Scientist: The binder covers a patch on a RidA family protein made of a helix end, its adjoining loop, nearby strands and the C-terminal tail.

The target sequence is: MTGIIPIKTEGAPAPLGHYSQAVMAAGLVHISGLLPVAKNGEIDPTIDFDEQARRVLSSLEAILQEAGAEITDVVKVNAYIVDVENWPTFNRQFAELFGTHRPARSVAPVPELHHGFKIEIDAIALDVGRVRQSQ

The starting minibinder, 86 residues long, is: SVKEEDLSPDGRKALARGKKEFRAALREQFPGLSPERVERKVARYAKSLRALLKSPDIREALEKLPTGFRQNPITQRIVEEMLAKQ

Here is the predicted structure of the unmutated complex.
């Protein structure tokens, strides 16, 4: 398997720029920064942080499913959070989603995110859905 | 219905072979996966493969299935073999 294969699913918001939702390359799934845009494309940063976090994690799951992967295949998550007071809410939802799986993680406070959102995540997962061709 | 499983004999053989090959590849290429995780992935693969094999138009059905399934070399070989018999 060679090259870079883009992922596109209606289960996650369409890209708002010149990028793919994710790409599969070199045995990994590289997932783009996910903002809490509604599945229909609506941008509403006034929804509370709890709902924003649920949306980005749901988009992560949808992209993993499209790649043929699942939560337990996630290697690394980067999270960017406005207002450090939101950290405990993110951490609880993260633990609920990942269960006993403990991926690598970085969480960085940031002064603002696009459209006024309070959370963005990106991730890397194993590309287990496209096993190498047997010899 | 008694025949709710609508695969032809060739379809049933392709399903069984696809599951066996994918399971073997997961075990070889991802030896850290527990048996439970391997079987969960095989079950998800089999769901997509069954949907493909039930379709009267395999090429059209393939385009509607997840990218990871479509880009799996095992899937691609099965599709080529099925089309060569038509």
């Amino acid at each position: 398997m060679t090259g870079i294969i883009p992922i596109k699913t209606e289960g996650a918001p369409a890209p708002l720029g010149h990028y793919s939702q994710a790409v599969m390359a070199a045995g990994l799934v590289h997932i783009s920064g996910l903002l809490p845009v509604a599945k229909n494309g609506e941008i509403d940063p006034t929804i509370d942080f709890d709902e924003q976090a649920r949306r980005v994690l749901s988009s992560l799951e949808a992209i993993l499913q499209e790649a043929g992967a699942e939560i337990t295949d996630v290697v690394k998550v980067n999270a960017y959070i406005v207002d450090v007071e939101n950290w405990p809410t993110f951490n609880r939802q993260f633990a609920e989603l990942f269960g006993t799986h403990r991926p690598a993680r970085s969480v960085a406070p940031v002064p603002e995110l696009h459209h006024g959102f309070k959370i963005e995540i990106d991730a890397i997962a194993l590309d287990v859905g496209r096993v190498r061709q047997s010899q | 219905s008694v025949k709710e499983e609508d695969l032809s004999p060739d379809g049933r053989k392709a399903l069984a072979r696809g599951k066996k090959e994918f399971r073997a590849a997961l075990r070889e290429q991802f030896p850290g996966l527990s048996p439970e995780r391997v079987e969960r992935k095989v079950a998800r693969y089999a769901k997509s493969l069954r949907a493909l094999l039930k379709s009267p138009d395999i090429r059209e059905a393939l385009e509607k299935l997840p990218t990871g399934f479509r880009q799996n070399p095992i899937t691609q070989r099965i599709v080529e073999e099925m089309l060569a018999k038509q």

What is that surface like?

Colleague: It mixes acidic and hydrophobic side chains with exposed backbone. The structures and outcomes we discuss are a model's predictions, plausible but untested by experiment.

Scientist: The first trial makes two swaps in binder helix 4, F69Y and Q71Y. F69 has no stable contact, while Q71 rests against target I5 and R130. What happens?

Colleague: Predicted affinity is much lower, and no reliable binding pose emerges. The contacts don't explain why. The starting design remains the current lead, the base for each new trial.

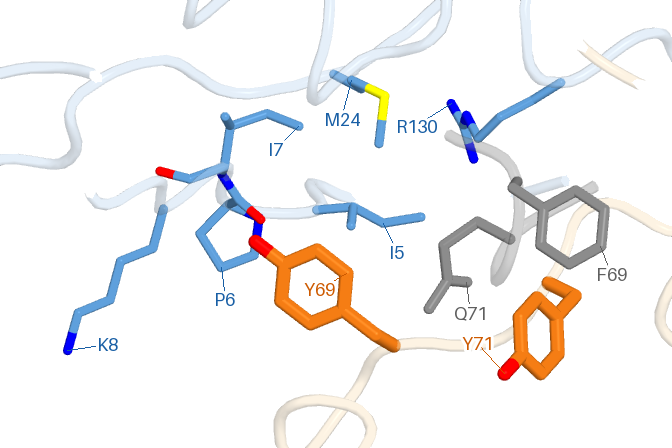
F69Y and Q71Y overlaid on the earlier pose near target I5 and R130, with old side chains gray, new ones orange and target residues blue. Throughout, dashed lines are the polar contacts of just the one model drawn; the description keeps to bonds found in a majority of the models.

Scientist: What about F22W, K41P and R44N? F22 in helix 1 touches target V131. In helix 2, K41 pairs with target E70 and D73, and R44 hydrogen-bonds to target A69's backbone.

Colleague: They give far lower predicted affinity and no dependable placement. Proline removes a charge and may disrupt the helix, though any of the three could contribute.

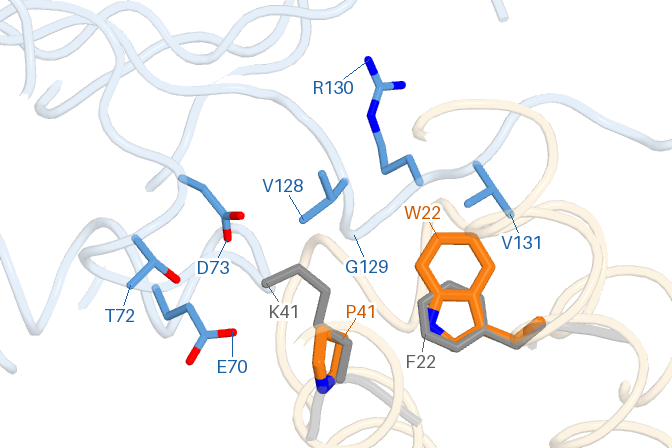
K41P and F22W on the earlier pose, near target E70, D73 and V131.

Scientist: And R37W, P66I and G68K? R37 in helix 2 engages target T72 and D73. Binder P66 and G68, where helix 4 begins, meet target E66, the glycine through a backbone hydrogen bond.

Colleague: Predicted affinity is much lower, with the pose uncertain. Losing a salt bridge or crowding the close backbone approach could be responsible.

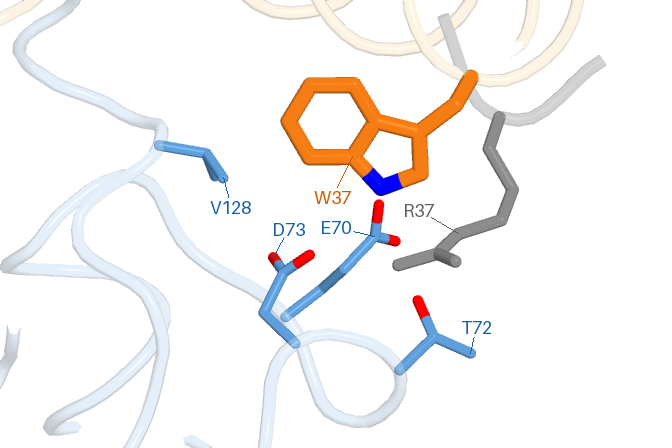
R37W on the earlier pose, near target T72 and D73.

Scientist: Next come L62K and Q71Y. L62 in helix 3 has no regular target partner, and Q71 touches target I5 and R130.

Colleague: Predicted affinity is higher, making this the current lead. Y71 keeps both partners and adds target M1, while K62 stays off the interface. Binder F69 now meets target G68 and G129, and binder R70 forms a salt bridge with target E66. Helix 4 may sit better, through either swap or both.

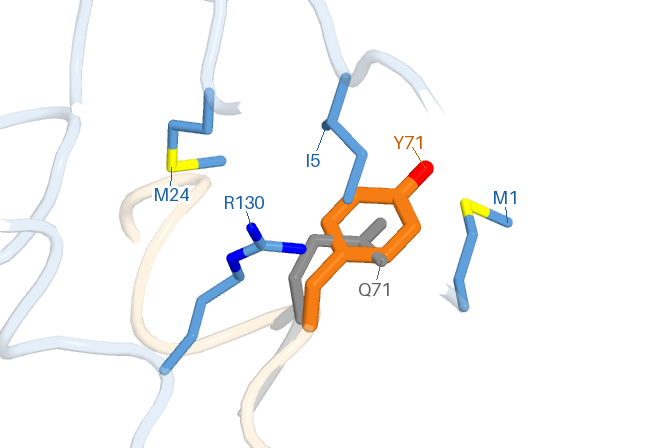
Q71Y beside target M1, I5 and R130.

Scientist: How about F22Y, T67H and P73Y? F22 touches target V131, and P73 in helix 5 touches target V131 and Q133. T67 in helix 4 nestles against target I7 and M24 while hydrogen-bonding to target E66.

Colleague: Much lower predicted affinity results. Y22 gains a hydrogen bond to target G129 and Y73 reaches target R132, but H67 loses target M24 and binder F69 loses both glycines. The larger side chains may unseat the binder.

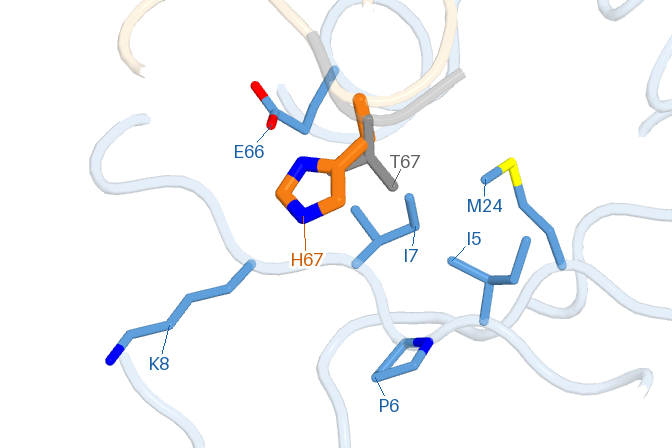
T67H beside target I7, M24 and E66.

Scientist: Consider F22K, L33K and Y71M. F22 lies against target V131, loop residue L33 grazes target D73, and Y71 covers target M1, I5 and R130.

Colleague: Predicted affinity is far lower, without a trustworthy pose. Placing a charge against the target's valine is one plausible cost.

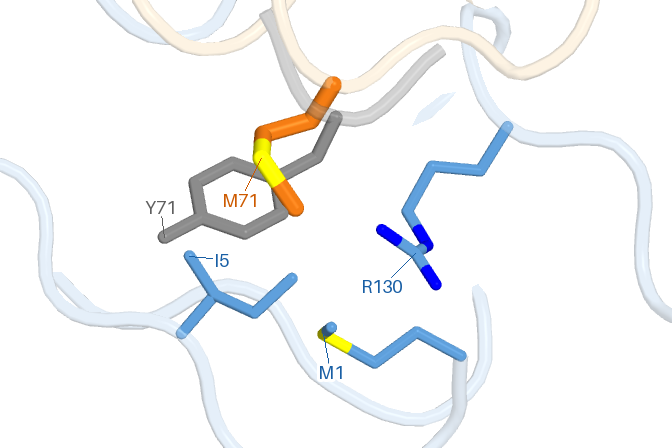
Y71M with target M1, I5 and R130.

Scientist: What of L26F, Q29I and P66A? L26 and Q29 in helix 1 touch target V131, Q29 also bonds to target R132's backbone, and P66 touches target E66.

Colleague: This trial has much lower predicted affinity, and the binder's position is unresolved. Isoleucine cannot make glutamine's side-chain hydrogen bond, and phenylalanine may crowd the valine.

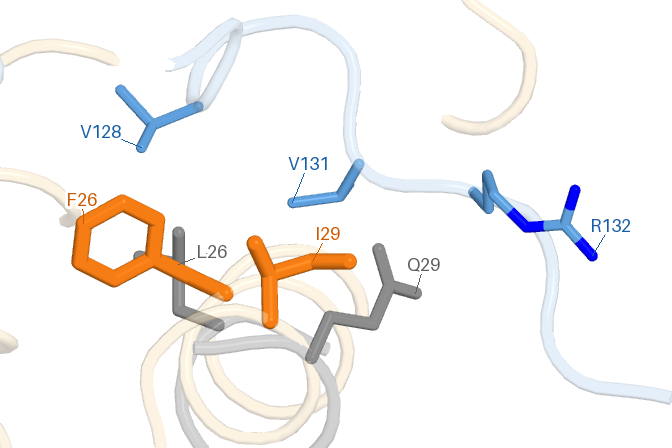
Q29I and L26F on the earlier pose, near target V131 and R132.

Scientist: And E28Q with F30I? E28 in helix 1 hydrogen-bonds to target S134, and F30 in the following loop covers target L126 and V128.

Colleague: Predicted affinity comes out far lower. Q28 loses the bond, I30 reaches only target V128, and helix 4 sheds several contacts. Isoleucine may be too short to span the hydrophobic patch.

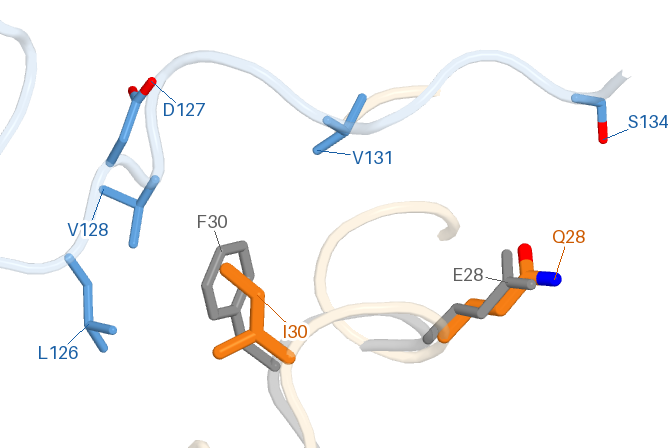
F30I and E28Q with target L126, V128 and S134.

Scientist: Next are Q29N, F69Y and R77E. Q29 engages target V131 and R132, F69 lies on target G68 and G129, and R77 in helix 5 bonds to target Q133.

Colleague: Predicted affinity is about unchanged, so the current lead stays. N29 keeps the backbone bond and Y69 both glycines, while E77 loses contact. New contacts between helix 1 and the target's tail may offset the losses.

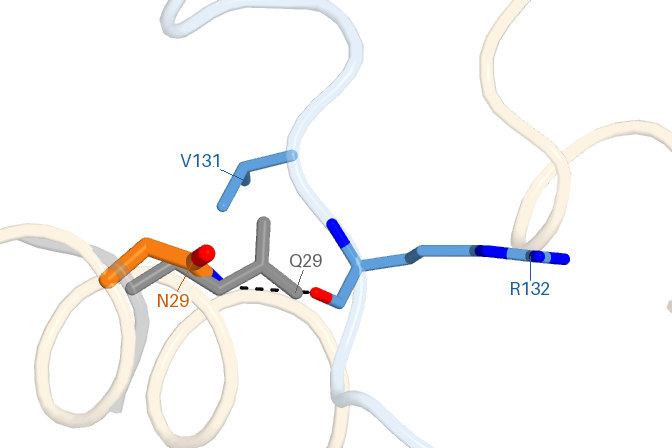
Q29N beside target V131 and R132.

Scientist: What about G68W and R70Y in helix 4? Both old residues engage target E66, the glycine by its backbone and the arginine by a salt bridge.

Colleague: That pair makes predicted affinity much lower. W68 keeps the backbone bond and adds target A67, G68 and G129, but Y70 has no lasting contact. The salt bridge also vanishes in the previous trial at no evident cost, so the tryptophan's bulk may matter more.

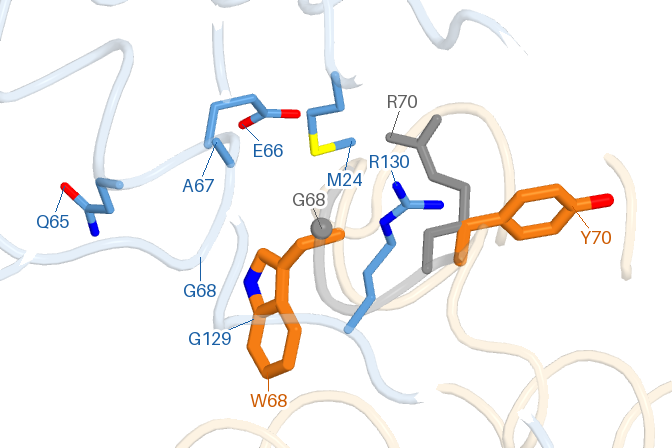
G68W and R70Y near target E66, A67, G68 and G129.

Scientist: Then A25G, L26N and F69M? A25 and L26 touch target V131, and F69 covers the two target glycines.

Colleague: Predicted affinity is far lower, and no convincing complex forms. Glycine may loosen helix 1, and polar asparagine probably suits the valine poorly.

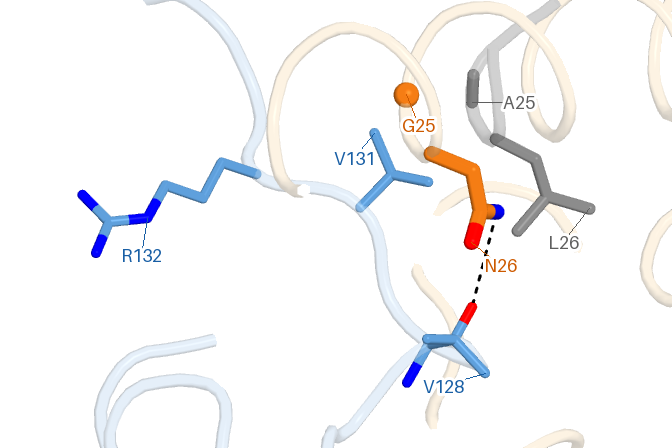
L26N and A25G near target V128 and V131.

Scientist: How do A25M, R44W and P66L fare? The old residues meet target V131, A69 and E66, respectively.

Colleague: Their predicted affinity is much lower, with no settled pose. All three add bulk, so crowding is possible, but no single cause is isolated.

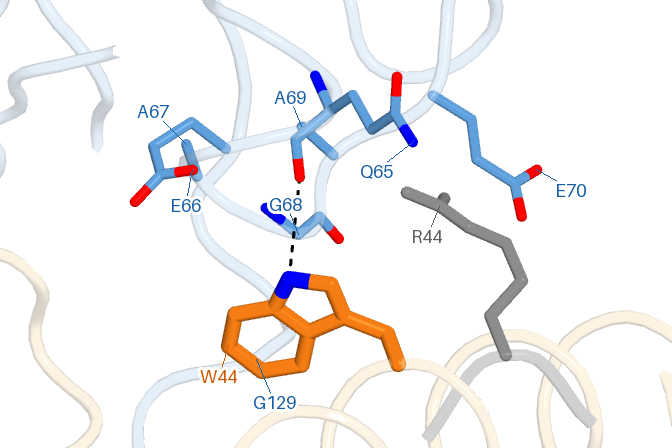
R44W near target A69 and E70.

Scientist: Take S48A, E63K and Y71R. S48 in helix 2 and E63 in helix 3 lack stable contacts, while Y71 touches target M1, I5 and R130.

Colleague: Predicted affinity is essentially level, and the swaps aren't kept. A48 and K63 stay off the interface, and R71 retains target I5 and R130. Its long side chain may substitute for the ring.

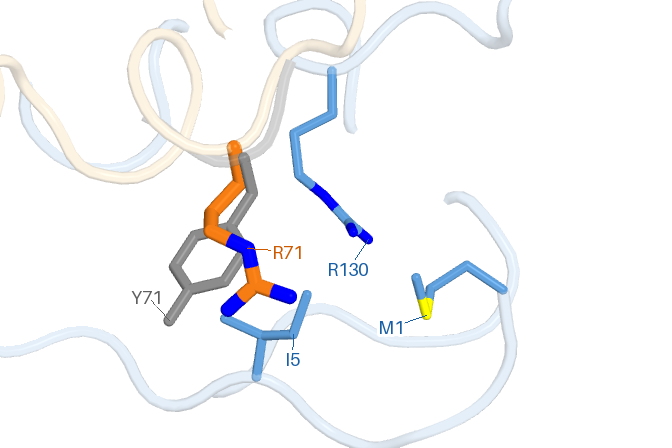
Y71R with target M1, I5 and R130.

Scientist: And P56G, F69Y and A84R? Loop residue P56 and A84 in helix 5 have no consistent partners, and F69 lies on target G68 and G129.

Colleague: Higher predicted affinity makes this the current lead. Y69 keeps both glycines, G56 and R84 stay off the interface, and binder R40 and R44 settle against target E70. F69Y brings no gain in its earlier combinations, so the other swaps may help indirectly.

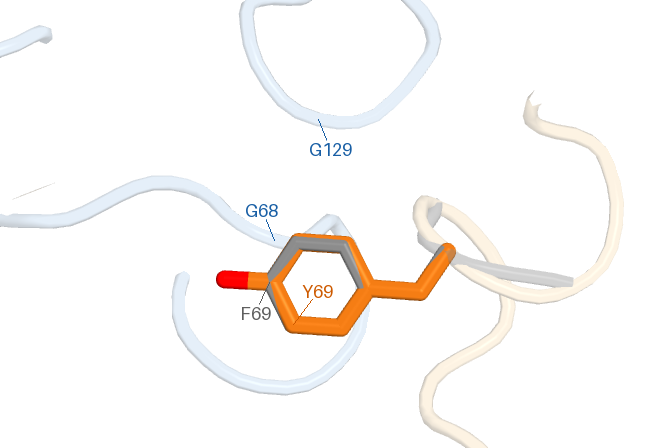
F69Y beside target G68 and G129.

Scientist: What about F30W, L33I and N72Y, all in loops? F30 covers target L126 and V128, and L33 brushes target D73. N72 touches target R130 and bonds to target G129's backbone.

Colleague: Predicted affinity is much lower. W30 keeps its partners, but I33 makes no contact, Y72 loses the hydrogen bond, and helix 1 loses contacts with the tail. The larger rings may displace that segment.

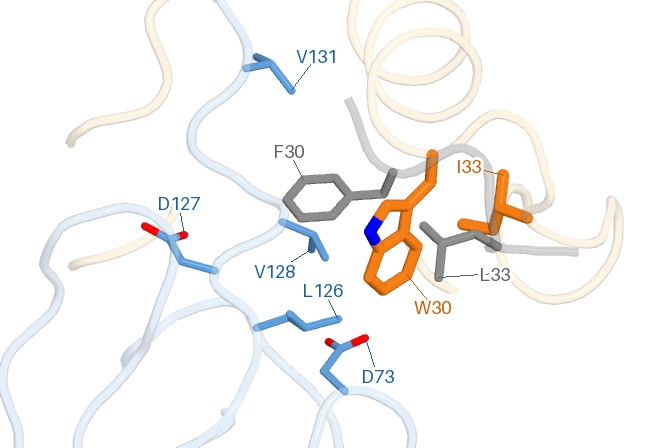
F30W and L33I near target D73, L126 and V128.

Scientist: Suppose F30 and L33, with those same contacts, instead get F30P and L33F?

Colleague: Again, predicted affinity is far lower. P30 leaves the target, F33 picks up target V128, and binder Q29 loses target R132. A ring at 33 apparently cannot replace the one at 30, though proline may also reshape the loop.

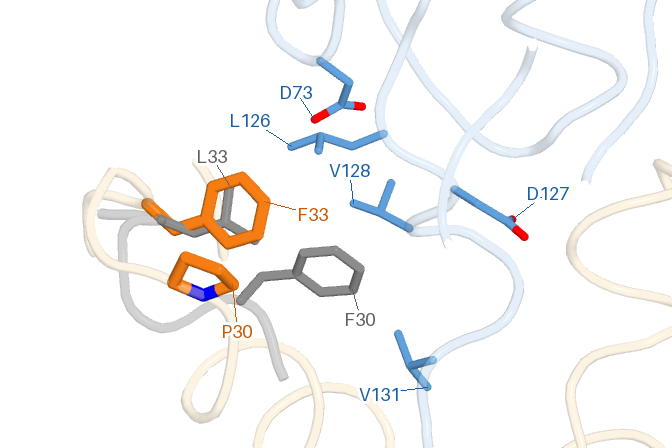
F30P and L33F near target L126 and V128.

Scientist: Next come E28D, R44M and N72V. E28 skims target S134, R44 leans on target E70, and N72 engages target G129 and R130.

Colleague: They yield much lower predicted affinity and an uncertain pose. Valine cannot supply asparagine's side-chain hydrogen bond, which is one likely cost.

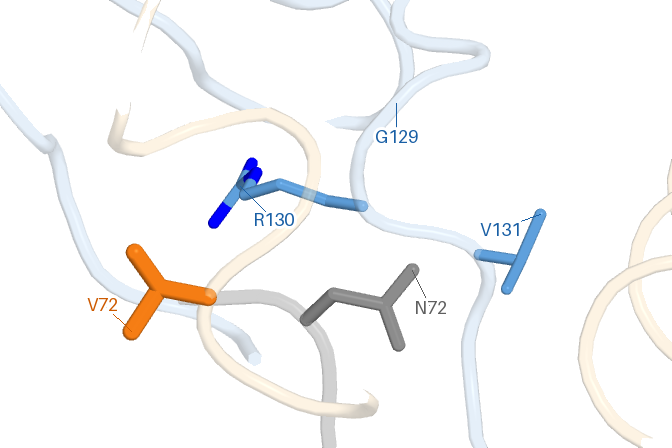
N72V on the earlier pose, near target G129 and R130.

Scientist: And R37N with R44I? R37 bonds to target T72's backbone and pairs with target D73, while R44 touches target E70.

Colleague: Predicted affinity hardly moves, and the current lead stands. N37 loses its contacts, but I44 still touches target E70. Binder R40 gains a hydrogen bond to target T72, which may compensate.

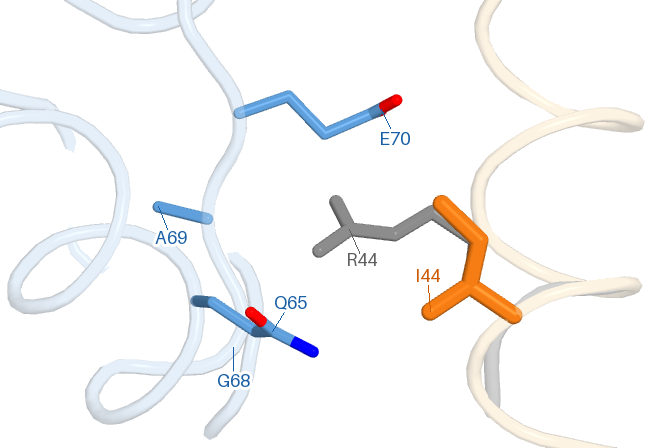
R44I beside target A69 and E70.

Scientist: What of L26A, R40K and R77S? L26 touches target V131, R40 in helix 2 forms a salt bridge with target E70, and R77 grazes target Q133.

Colleague: Predicted affinity is far lower. A26 and S77 lose contact, K40 scarcely reaches target E70, and binder Q29 releases the tail. Less hydrophobic cover and the lost salt bridge could both contribute.

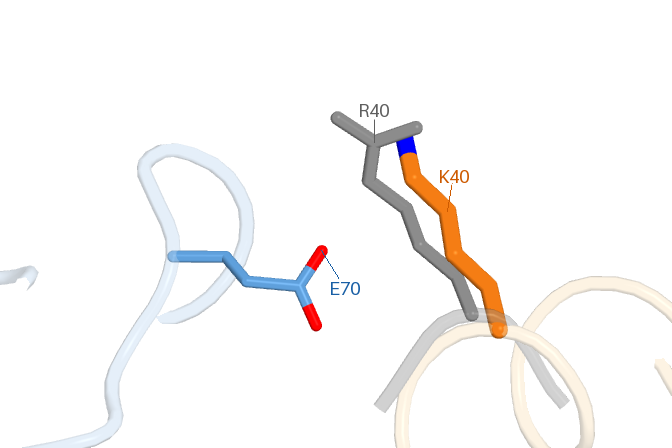
R40K beside target E70.

Scientist: Which design is best overall?

Colleague: The one carrying P56G, L62K, F69Y, Q71Y and A84R, with much higher predicted affinity than the start and a confidently modelled interface. Its two new tyrosines fare badly on their own in the first trial, so their effect seems to depend on the remaining sequence.

Its sequence is: SVKEEDLSPDGRKALARGKKEFRAALREQFPGLSPERVERKVARYAKSLRALLKSGDIREAKEKLPTGYRYNPITQRIVEEMLRKQ

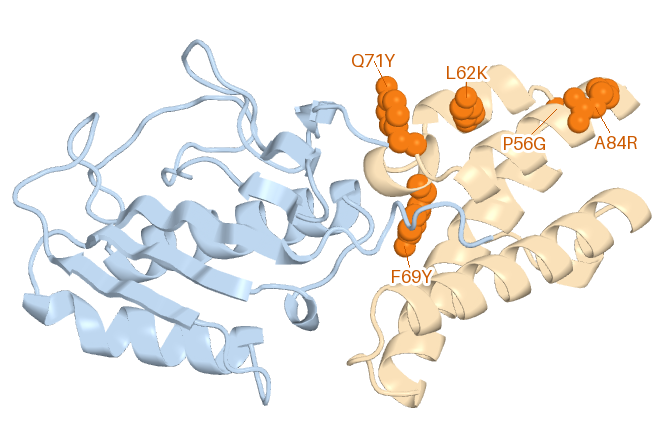
The final complex, with the target pale blue, the binder pale orange and side chains changed from the start as orange spheres.

Scientist: So what does this target want from a binder?

Colleague: The predictions favor hydrophobic F22, A25 and L26 around target V131, and F30 across target L126 and V128. They favor amide side chains at binder 29 and 72 to bond with the tail's backbone, and small T67 and G68 on the binder against target E66. Binder 69 suits an aromatic ring over the target glycines, and 71 a large side chain against target I5 and R130. Positive R40 and K41 complement the target's acidic E70 and D73 patch, while binder 37 and 44 tolerate some change.

Since the swaps come in groups, individual roles remain inferences. Still, the predictions argue against shrinking the hydrophobic cluster or making it polar, putting proline in helix 2, and adding bulk at binder 66 to 68.